The target is the putative ribosomal protein YlxQ from Clostridiaceae.

Target sequence: MVDKFLQFMGLIKRAGKLLEGYNKCEEAIRRNRVHFVIMSQDVSKNTWEKFLNYNDKYKVPVVKTIYTGEEIGNAIGSSEIKVVGVTDKNMGKALMNLLKKNEKL

Starting nanobody (VHH), numbered sequentially rather than by an antibody scheme: EVQLVESGGGLVQPGGSLTLSCAASGSNFDLLVFAWYRQAPGKKRELVAGITLAGRTIYMDSVKGRFTISRDNAKNSVYLQMNSLRAEDTAVYYCAARFMGPDEDYYWGQGTLVTVSS

All structures and binding outcomes here are computed predictions, not measurements.

## Trial 1: Asp30 and Tyr106

The starting design, the first reference, receives Asp30 to Asn in CDR1 and Tyr106 to Phe in CDR3. The old residues only graze target Asn55 and Leu105, respectively. By the model's reckoning, the variant binds about as well as the reference, and it is not kept. Neither new residue makes a lasting contact, so these conservative changes probably have little to disturb.

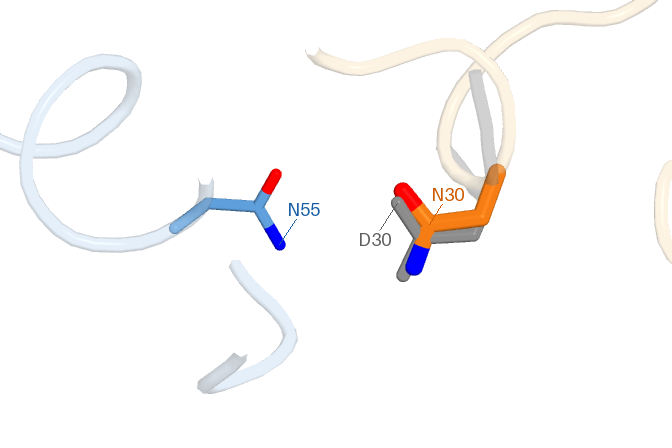
Binder Asp30 to Asn, with the old side chain in gray, the new one in orange and target Asn55 in blue. The close-ups each come from a single predicted structure, whose polar contacts are dashed; the text counts only contacts that most of the models share.

## Trial 2: Asn28

The mutation is Asn28 to Phe in CDR1. Asn28 rests against target Leu52 and hydrogen bonds to its backbone and to target Asn55. With this change, the complex is predicted to be far less stable, and the reference stays. The model finds no reliable pose. This version of the binder may depend on those hydrogen bonds to position CDR1.

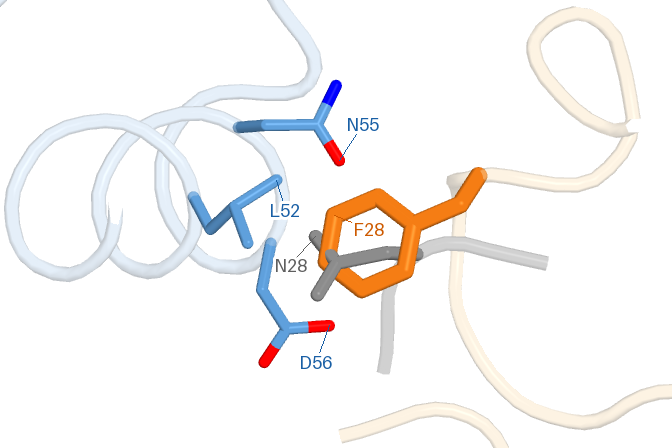
Binder Asn28 to Phe, with target Leu52, Asn55 and Asp56.

## Trial 3: Asn28 and Thr52

Binder Asn28 to Glu is paired with Thr52 to Arg in CDR2. Asn28 holds target Leu52 and Asn55, while Thr52 hydrogen bonds to target Glu103 and lies against it and Leu105. The model suggests that affinity ends up far lower, so both are dropped. No dependable pose emerges. Either long, charged side chain could disrupt a site that held a small polar one.

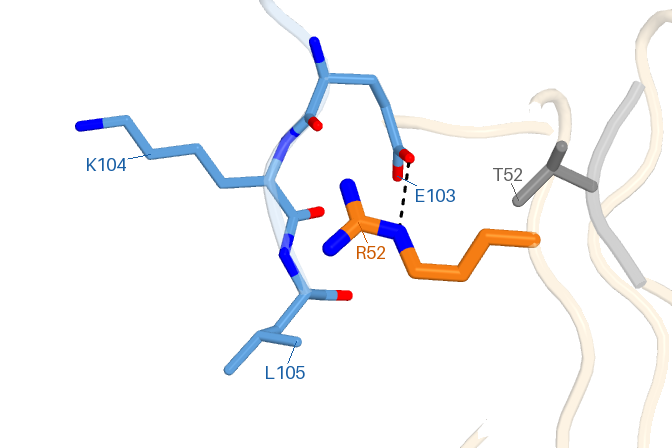
Binder Thr52 to Arg, with target Glu103, Lys104 and Leu105.

## Trial 4: Ile58 and Glu104

The mutations are Ile58 to Leu in CDR2 and Glu104 to Arg in CDR3. Ile58 touches target Leu105, and Glu104 forms a salt bridge with target Lys64. In predicted binding, the variant is superior to the reference and replaces it.

Leu58 keeps the same partner, while Arg104 only brushes target Glu103 and Lys104. Target Glu103 gains a salt bridge from binder Arg98 and a hydrogen bond from the backbone of binder Gly101, and binder Pro102 reaches target Lys64. Binder Asn28 loses its bond to the target Leu52 backbone, and binder Val33 and Leu53 also give up interactions. A resettling of CDR3 may explain the gain, but neither mutation can be credited alone.

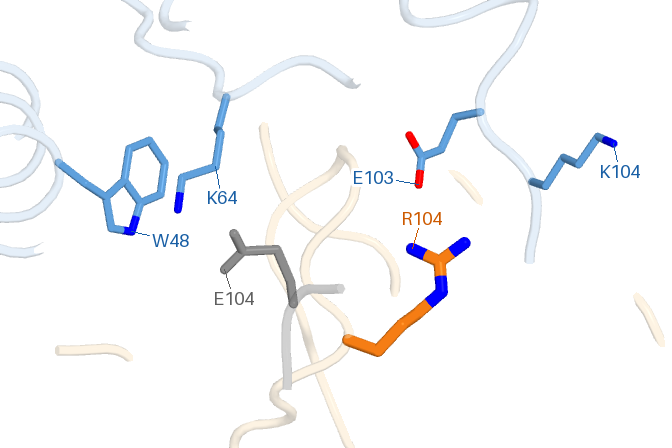
Binder Glu104 to Arg, with target Trp48, Lys64, Glu103 and Lys104.

## Trial 5: Phe34 and Asp103

Phe34 to Tyr in CDR1 accompanies Asp103 to Ser in CDR3. Phe34 has no consistent target contact, whereas Asp103 now forms a salt bridge with target Lys64. The model rates the variant a weaker binder than the reference, which stays. Neither new residue engages the target, and new contacts from binder Glu1, Asn28 and Leu31 apparently do not compensate. The lost salt bridge is a plausible cause, though Tyr34 may contribute.

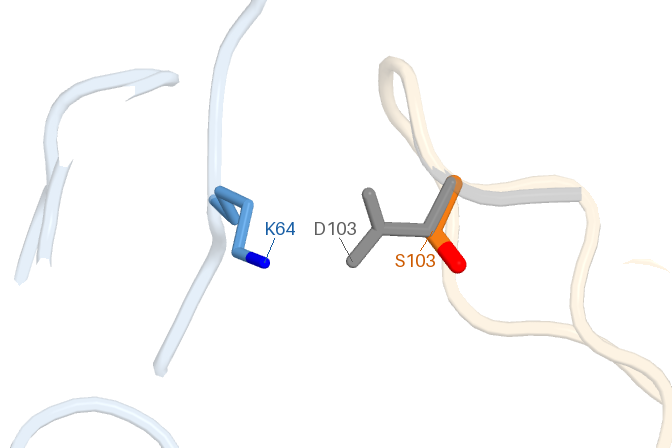
Binder Asp103 to Ser, with target Lys64.

## Trial 6: Leu31 and Phe99

This trial combines Leu31 to Met in CDR1 with Phe99 to Ile in CDR3. Leu31 touches target Pro61, and Phe99 lies against target Trp48 and Leu52. With both changes, the complex is expected to be less stable, so neither is kept.

Met31 reaches target Phe36, Val63 and Met96, but Ile99 retains only Trp48, and binder Pro102 loses target Gln41 and Ile66. Isoleucine may cover the helix less well than an aromatic ring, although its effect cannot be separated from that of Met31.

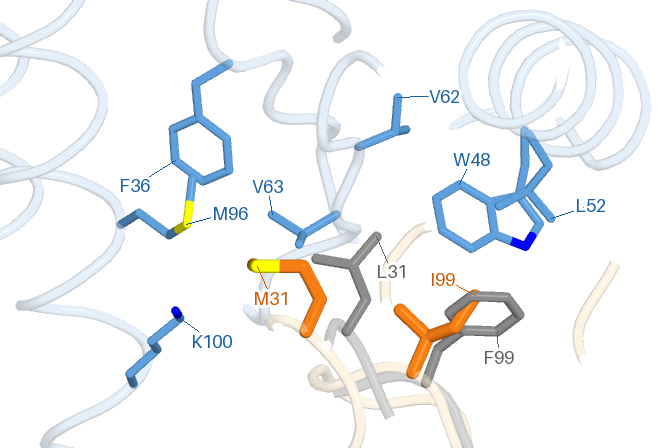
Binder Leu31 to Met and Phe99 to Ile, with target residues including Phe36, Trp48, Leu52, Val63 and Met96.

## Trial 7: Phe99

Binder Phe99 to Trp enlarges the ring facing target Trp48 and Leu52. The model suggests that this leaves affinity about where it was, and the reference is unchanged. Trp99 keeps both partners, so either ring seems sufficient for this hydrophobic patch.

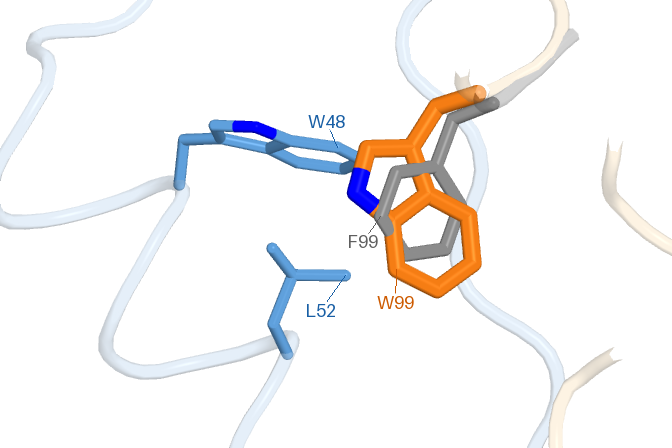
Binder Phe99 to Trp, with target Trp48 and Leu52.

## Trial 8: Asn28 and Phe99

The binder receives Asn28 to Phe together with Phe99 to Trp. In the reference, Asn28 hydrogen bonds only to target Asn55, and Phe99 covers target Trp48 and Leu52. For binding the target, the pair is predicted to be superior, and this variant becomes the reference.

Phe28 spreads over target Asn55, Lys59, Val60 and Pro61, while Trp99 keeps the old ring's partners. Binder Ser27 gains a hydrogen bond to target Lys59, Asp30 a salt bridge to target Lys100, and Leu31 a contact with target Met96. Since Trp99 alone is neutral, Phe28 probably drives the gain, perhaps with its help. The contrast with trial 2 may arise because Asn28 has already lost its bond to the target backbone, making it cheaper to replace.

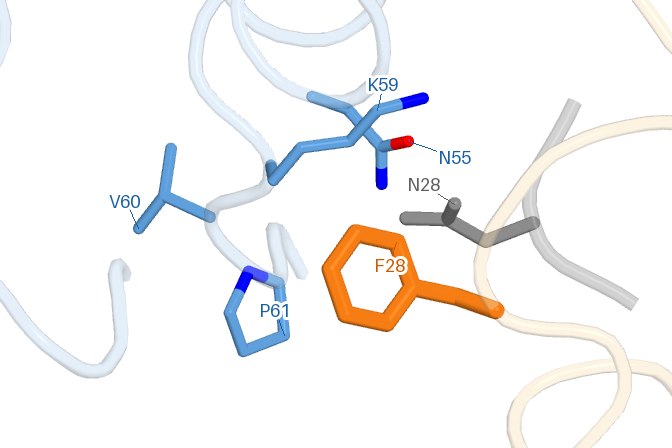
Binder Asn28 to Phe, with target Asn55, Lys59, Val60 and Pro61.

## Trial 9: Ser27 and Pro102

The mutations are Ser27 to Lys in CDR1 and Pro102 to Asp in CDR3. Ser27 hydrogen bonds to target Asp56 and Lys59, and Pro102 sits against target Gln41, Lys64 and Thr65. By the model's reckoning, this is a far weaker binder, and it is set aside.

Lys27 merely touches target Lys59. Asp102 bonds to target Trp48 and Lys64, but binder Arg98, Met100 and Gly101 lose interactions, and binder Arg104 comes near the like charge of Lys64. Losing the serine's hydrogen bonds and the proline's rigidity may both matter.

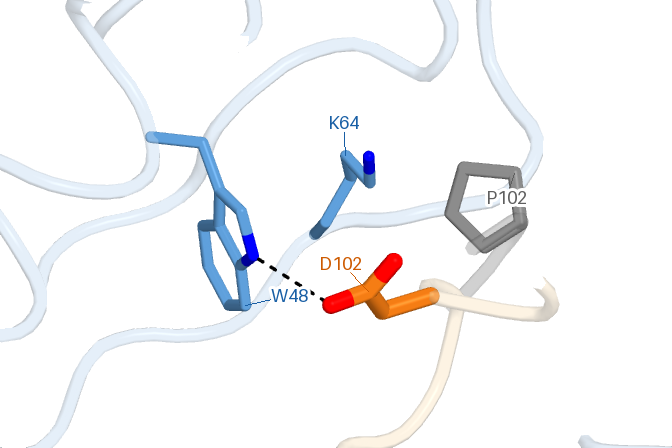
Binder Pro102 to Asp, with the old binder laid onto the new pose beside target Trp48 and Lys64.

## Trial 10: Leu31 and Pro102

Binder Leu31 to His is combined with Pro102 to Gly. Leu31 nestles against target Pro61, Val63 and Met96, and Pro102 against target Gln41, Lys64 and Thr65. If the binder takes both, the complex is computed to be far less stable, so the reference stays. There is no trustworthy pose to inspect. A polar ring in a hydrophobic patch and a looser CDR3 are both possible causes.

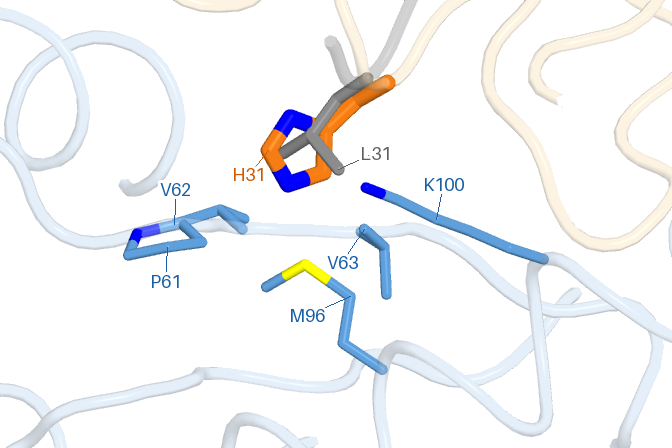
Binder Leu31 to His, with target Pro61, Val62, Val63, Met96 and Lys100.

## Trial 11: Phe28 and Asp30

CDR1 receives Phe28 to Trp and Asp30 to Gln. Phe28 covers target Asn55, Lys59, Val60 and Pro61, and Asp30 pairs with target Lys100. The model suggests lower affinity than before, and neither is kept. Trp28 holds the same partners and adds a hydrogen bond to Asn55, but Gln30 hardly reaches Lys100. The salt bridge, absent at the time of trial 1, may now be worth keeping, though the bulkier ring could also carry a cost.

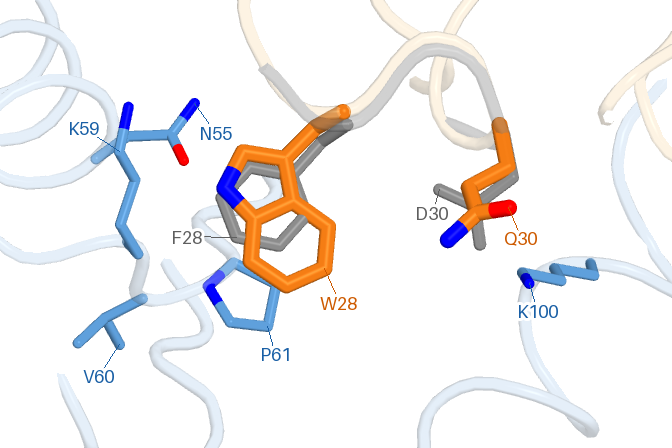
Binder Phe28 to Trp and Asp30 to Gln, with target Asn55, Lys59, Val60, Pro61 and Lys100.

## Trial 12: Arg56

Arg56 to Asn changes a CDR2 residue that hydrogen bonds to the backbone of target Glu103. In modelled binding, the variant is on par with the reference, which stays. Asn56 only skims target Glu103 and Leu105, suggesting that the arginine's bond contributes little.

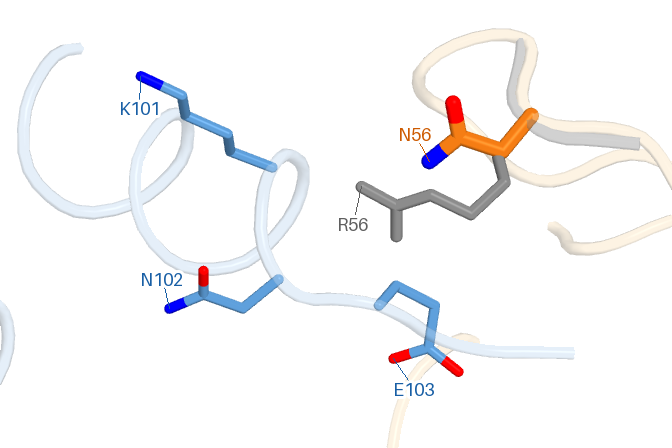
Binder Arg56 to Asn, with target Lys101, Asn102 and Glu103.

## Trial 13: Met100

Met100 to Phe alters a CDR3 residue set among target Val63, Leu99, Lys100 and Glu103. The model judges the variant a weaker binder, so methionine stays. Phe100 no longer reaches target Lys100, and binder Val33, Arg98 and Gly101 let go of target Glu103, although CDR2 gains contacts there. A rigid ring probably fits this space less well than a flexible chain.

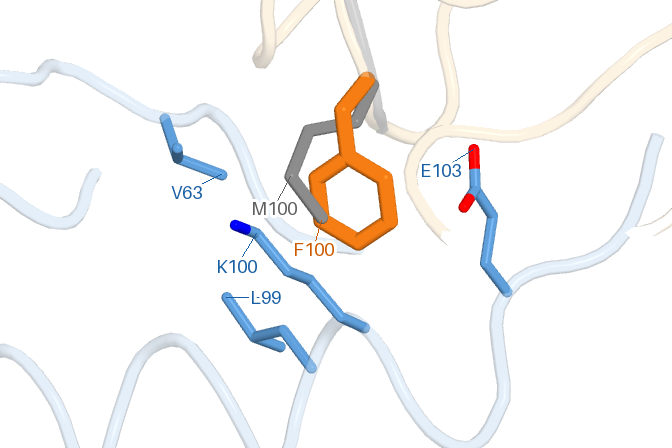
Binder Met100 to Phe, with target Val63, Leu99, Lys100 and Glu103.

## Trial 14: Phe28 and Gly101

Binder Phe28 to Tyr is paired with Gly101 to Tyr in CDR3. Phe28 lies on target Asn55 and the Lys59 to Pro61 loop, and the Gly101 backbone hydrogen bonds to target Glu103. With these mutations, the complex is predicted to be far less stable, and both are discarded. No convincing pose is found. A large ring replacing glycine may crowd CDR3, but the added hydroxyl at position 28 cannot be ruled out.

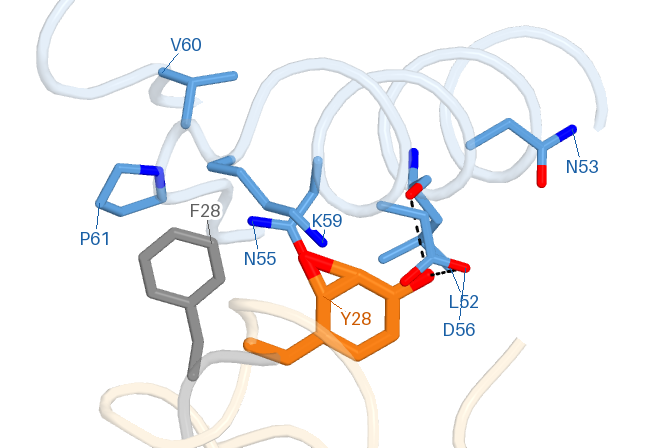
Binder Phe28 to Tyr, with target residues including Asn55, Lys59, Val60 and Pro61.

## Trial 15: Leu53

Leu53 to Pro changes a CDR2 residue resting against target Lys100 and Glu103. The model suggests that affinity is higher than before, and the variant becomes the reference. Pro53 keeps both partners, and binder Thr52 gains contact with target Glu103. The contacts explain little, but proline may hold the loop in a shape suited to binding.

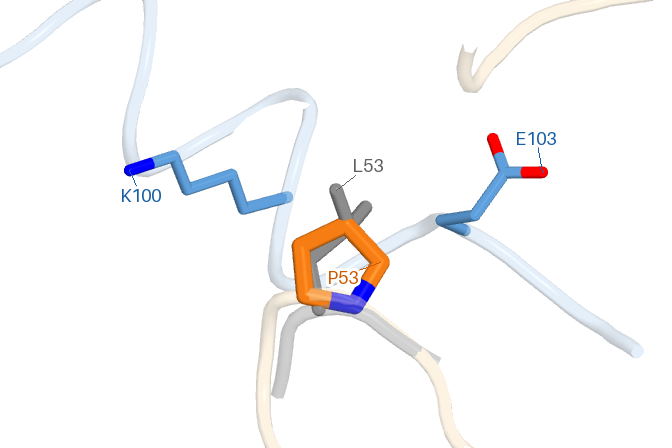
Binder Leu53 to Pro, with target Lys100 and Glu103.

## Trial 16: Phe28 and Trp99

The binder receives Phe28 to Asn and Trp99 to Leu. Phe28 covers target Asn55, Lys59, Val60 and Pro61, and Trp99 spans target Trp48 and Leu52. In predicted binding, the variant is inferior to the reference and is not kept. Asn28 makes only a hydrogen bond to Asn55, Leu99 touches only Trp48, and binder Ser27 loses its bond to target Lys59. Reduced packing at either or both sites is the likely cause.

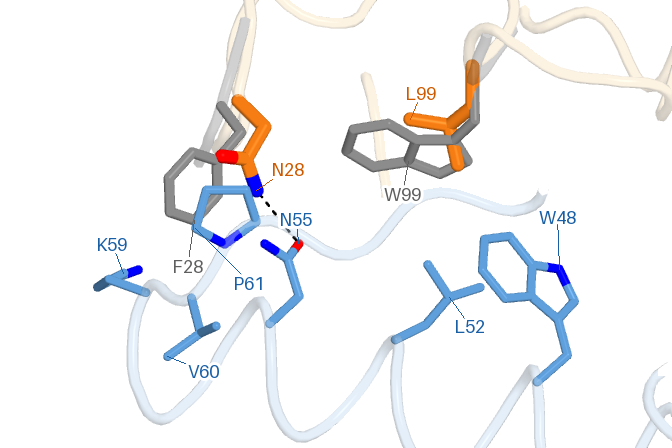
Binder Phe28 to Asn and Trp99 to Leu, with target Trp48, Leu52, Asn55, Lys59, Val60 and Pro61.

## Trial 17: Gly50

Gly50 to Phe adds a ring at a CDR2 position that scarcely meets target Leu105. By the model's reckoning, the variant binds more weakly than the reference, so glycine stays. Phe50 does rest against Leu105, so the contacts do not explain the result. Its bulk may disturb neighbouring binder residues.

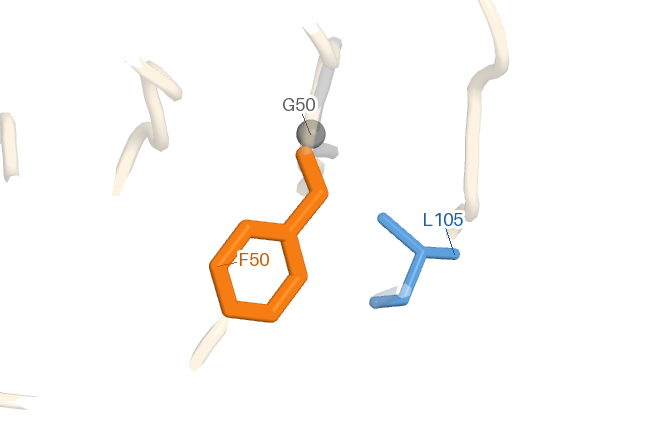
Binder Gly50 to Phe, with target Leu105.

## The best design

The variant from trial 15 ranks highest and is predicted to bind far better than the start. It carries Asn28 to Phe, Leu53 to Pro, Ile58 to Leu, Phe99 to Trp and Glu104 to Arg, and its interface is modelled with confidence.

Final sequence: EVQLVESGGGLVQPGGSLTLSCAASGSFFDLLVFAWYRQAPGKKRELVAGITPAGRTLYMDSVKGRFTISRDNAKNSVYLQMNSLRAEDTAVYYCAARWMGPDRDYYWGQGTLVTVSS

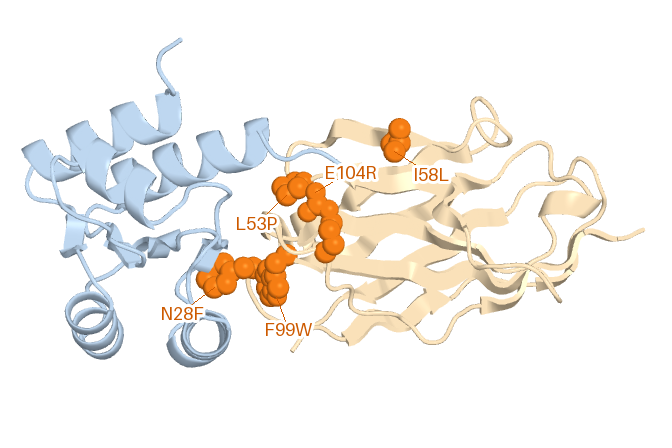
The whole final complex, with the target in pale blue, the binder in pale orange and side chains that differ from the start as orange spheres.

## What this target wants from a binder

The predictions favor hydrophobic packing from CDR1 and CDR3. Binder Phe28 covers target Asn55 and the Lys59 to Pro61 loop, though it helps only in a design that also carries Leu58, Trp99 and Arg104. Either Phe or Trp at binder position 99 spans target Trp48 and Leu52. Binder Leu31 meets target Pro61, Val63 and Met96, and the flexible binder Met100 fits among target Val63, Leu99, Lys100 and Glu103.

Around this core, the favored designs match the target's charges: binder Asp30 with target Lys100, binder Asp103 with target Lys64, and binder Arg98 with target Glu103. The small binder Ser27 hydrogen bonds to target Asp56 and Lys59. Binder Pro53, Gly101 and Pro102 probably set useful loop shapes, while Thr52 and Leu58 cover target Leu105.

The predictions disfavor a bulky phenylalanine at binder positions 50 and 100. They also disfavor variants that put an aliphatic residue at 99, replace Gly101 or Pro102, or remove an established aspartate salt bridge, although that evidence comes only from paired mutations.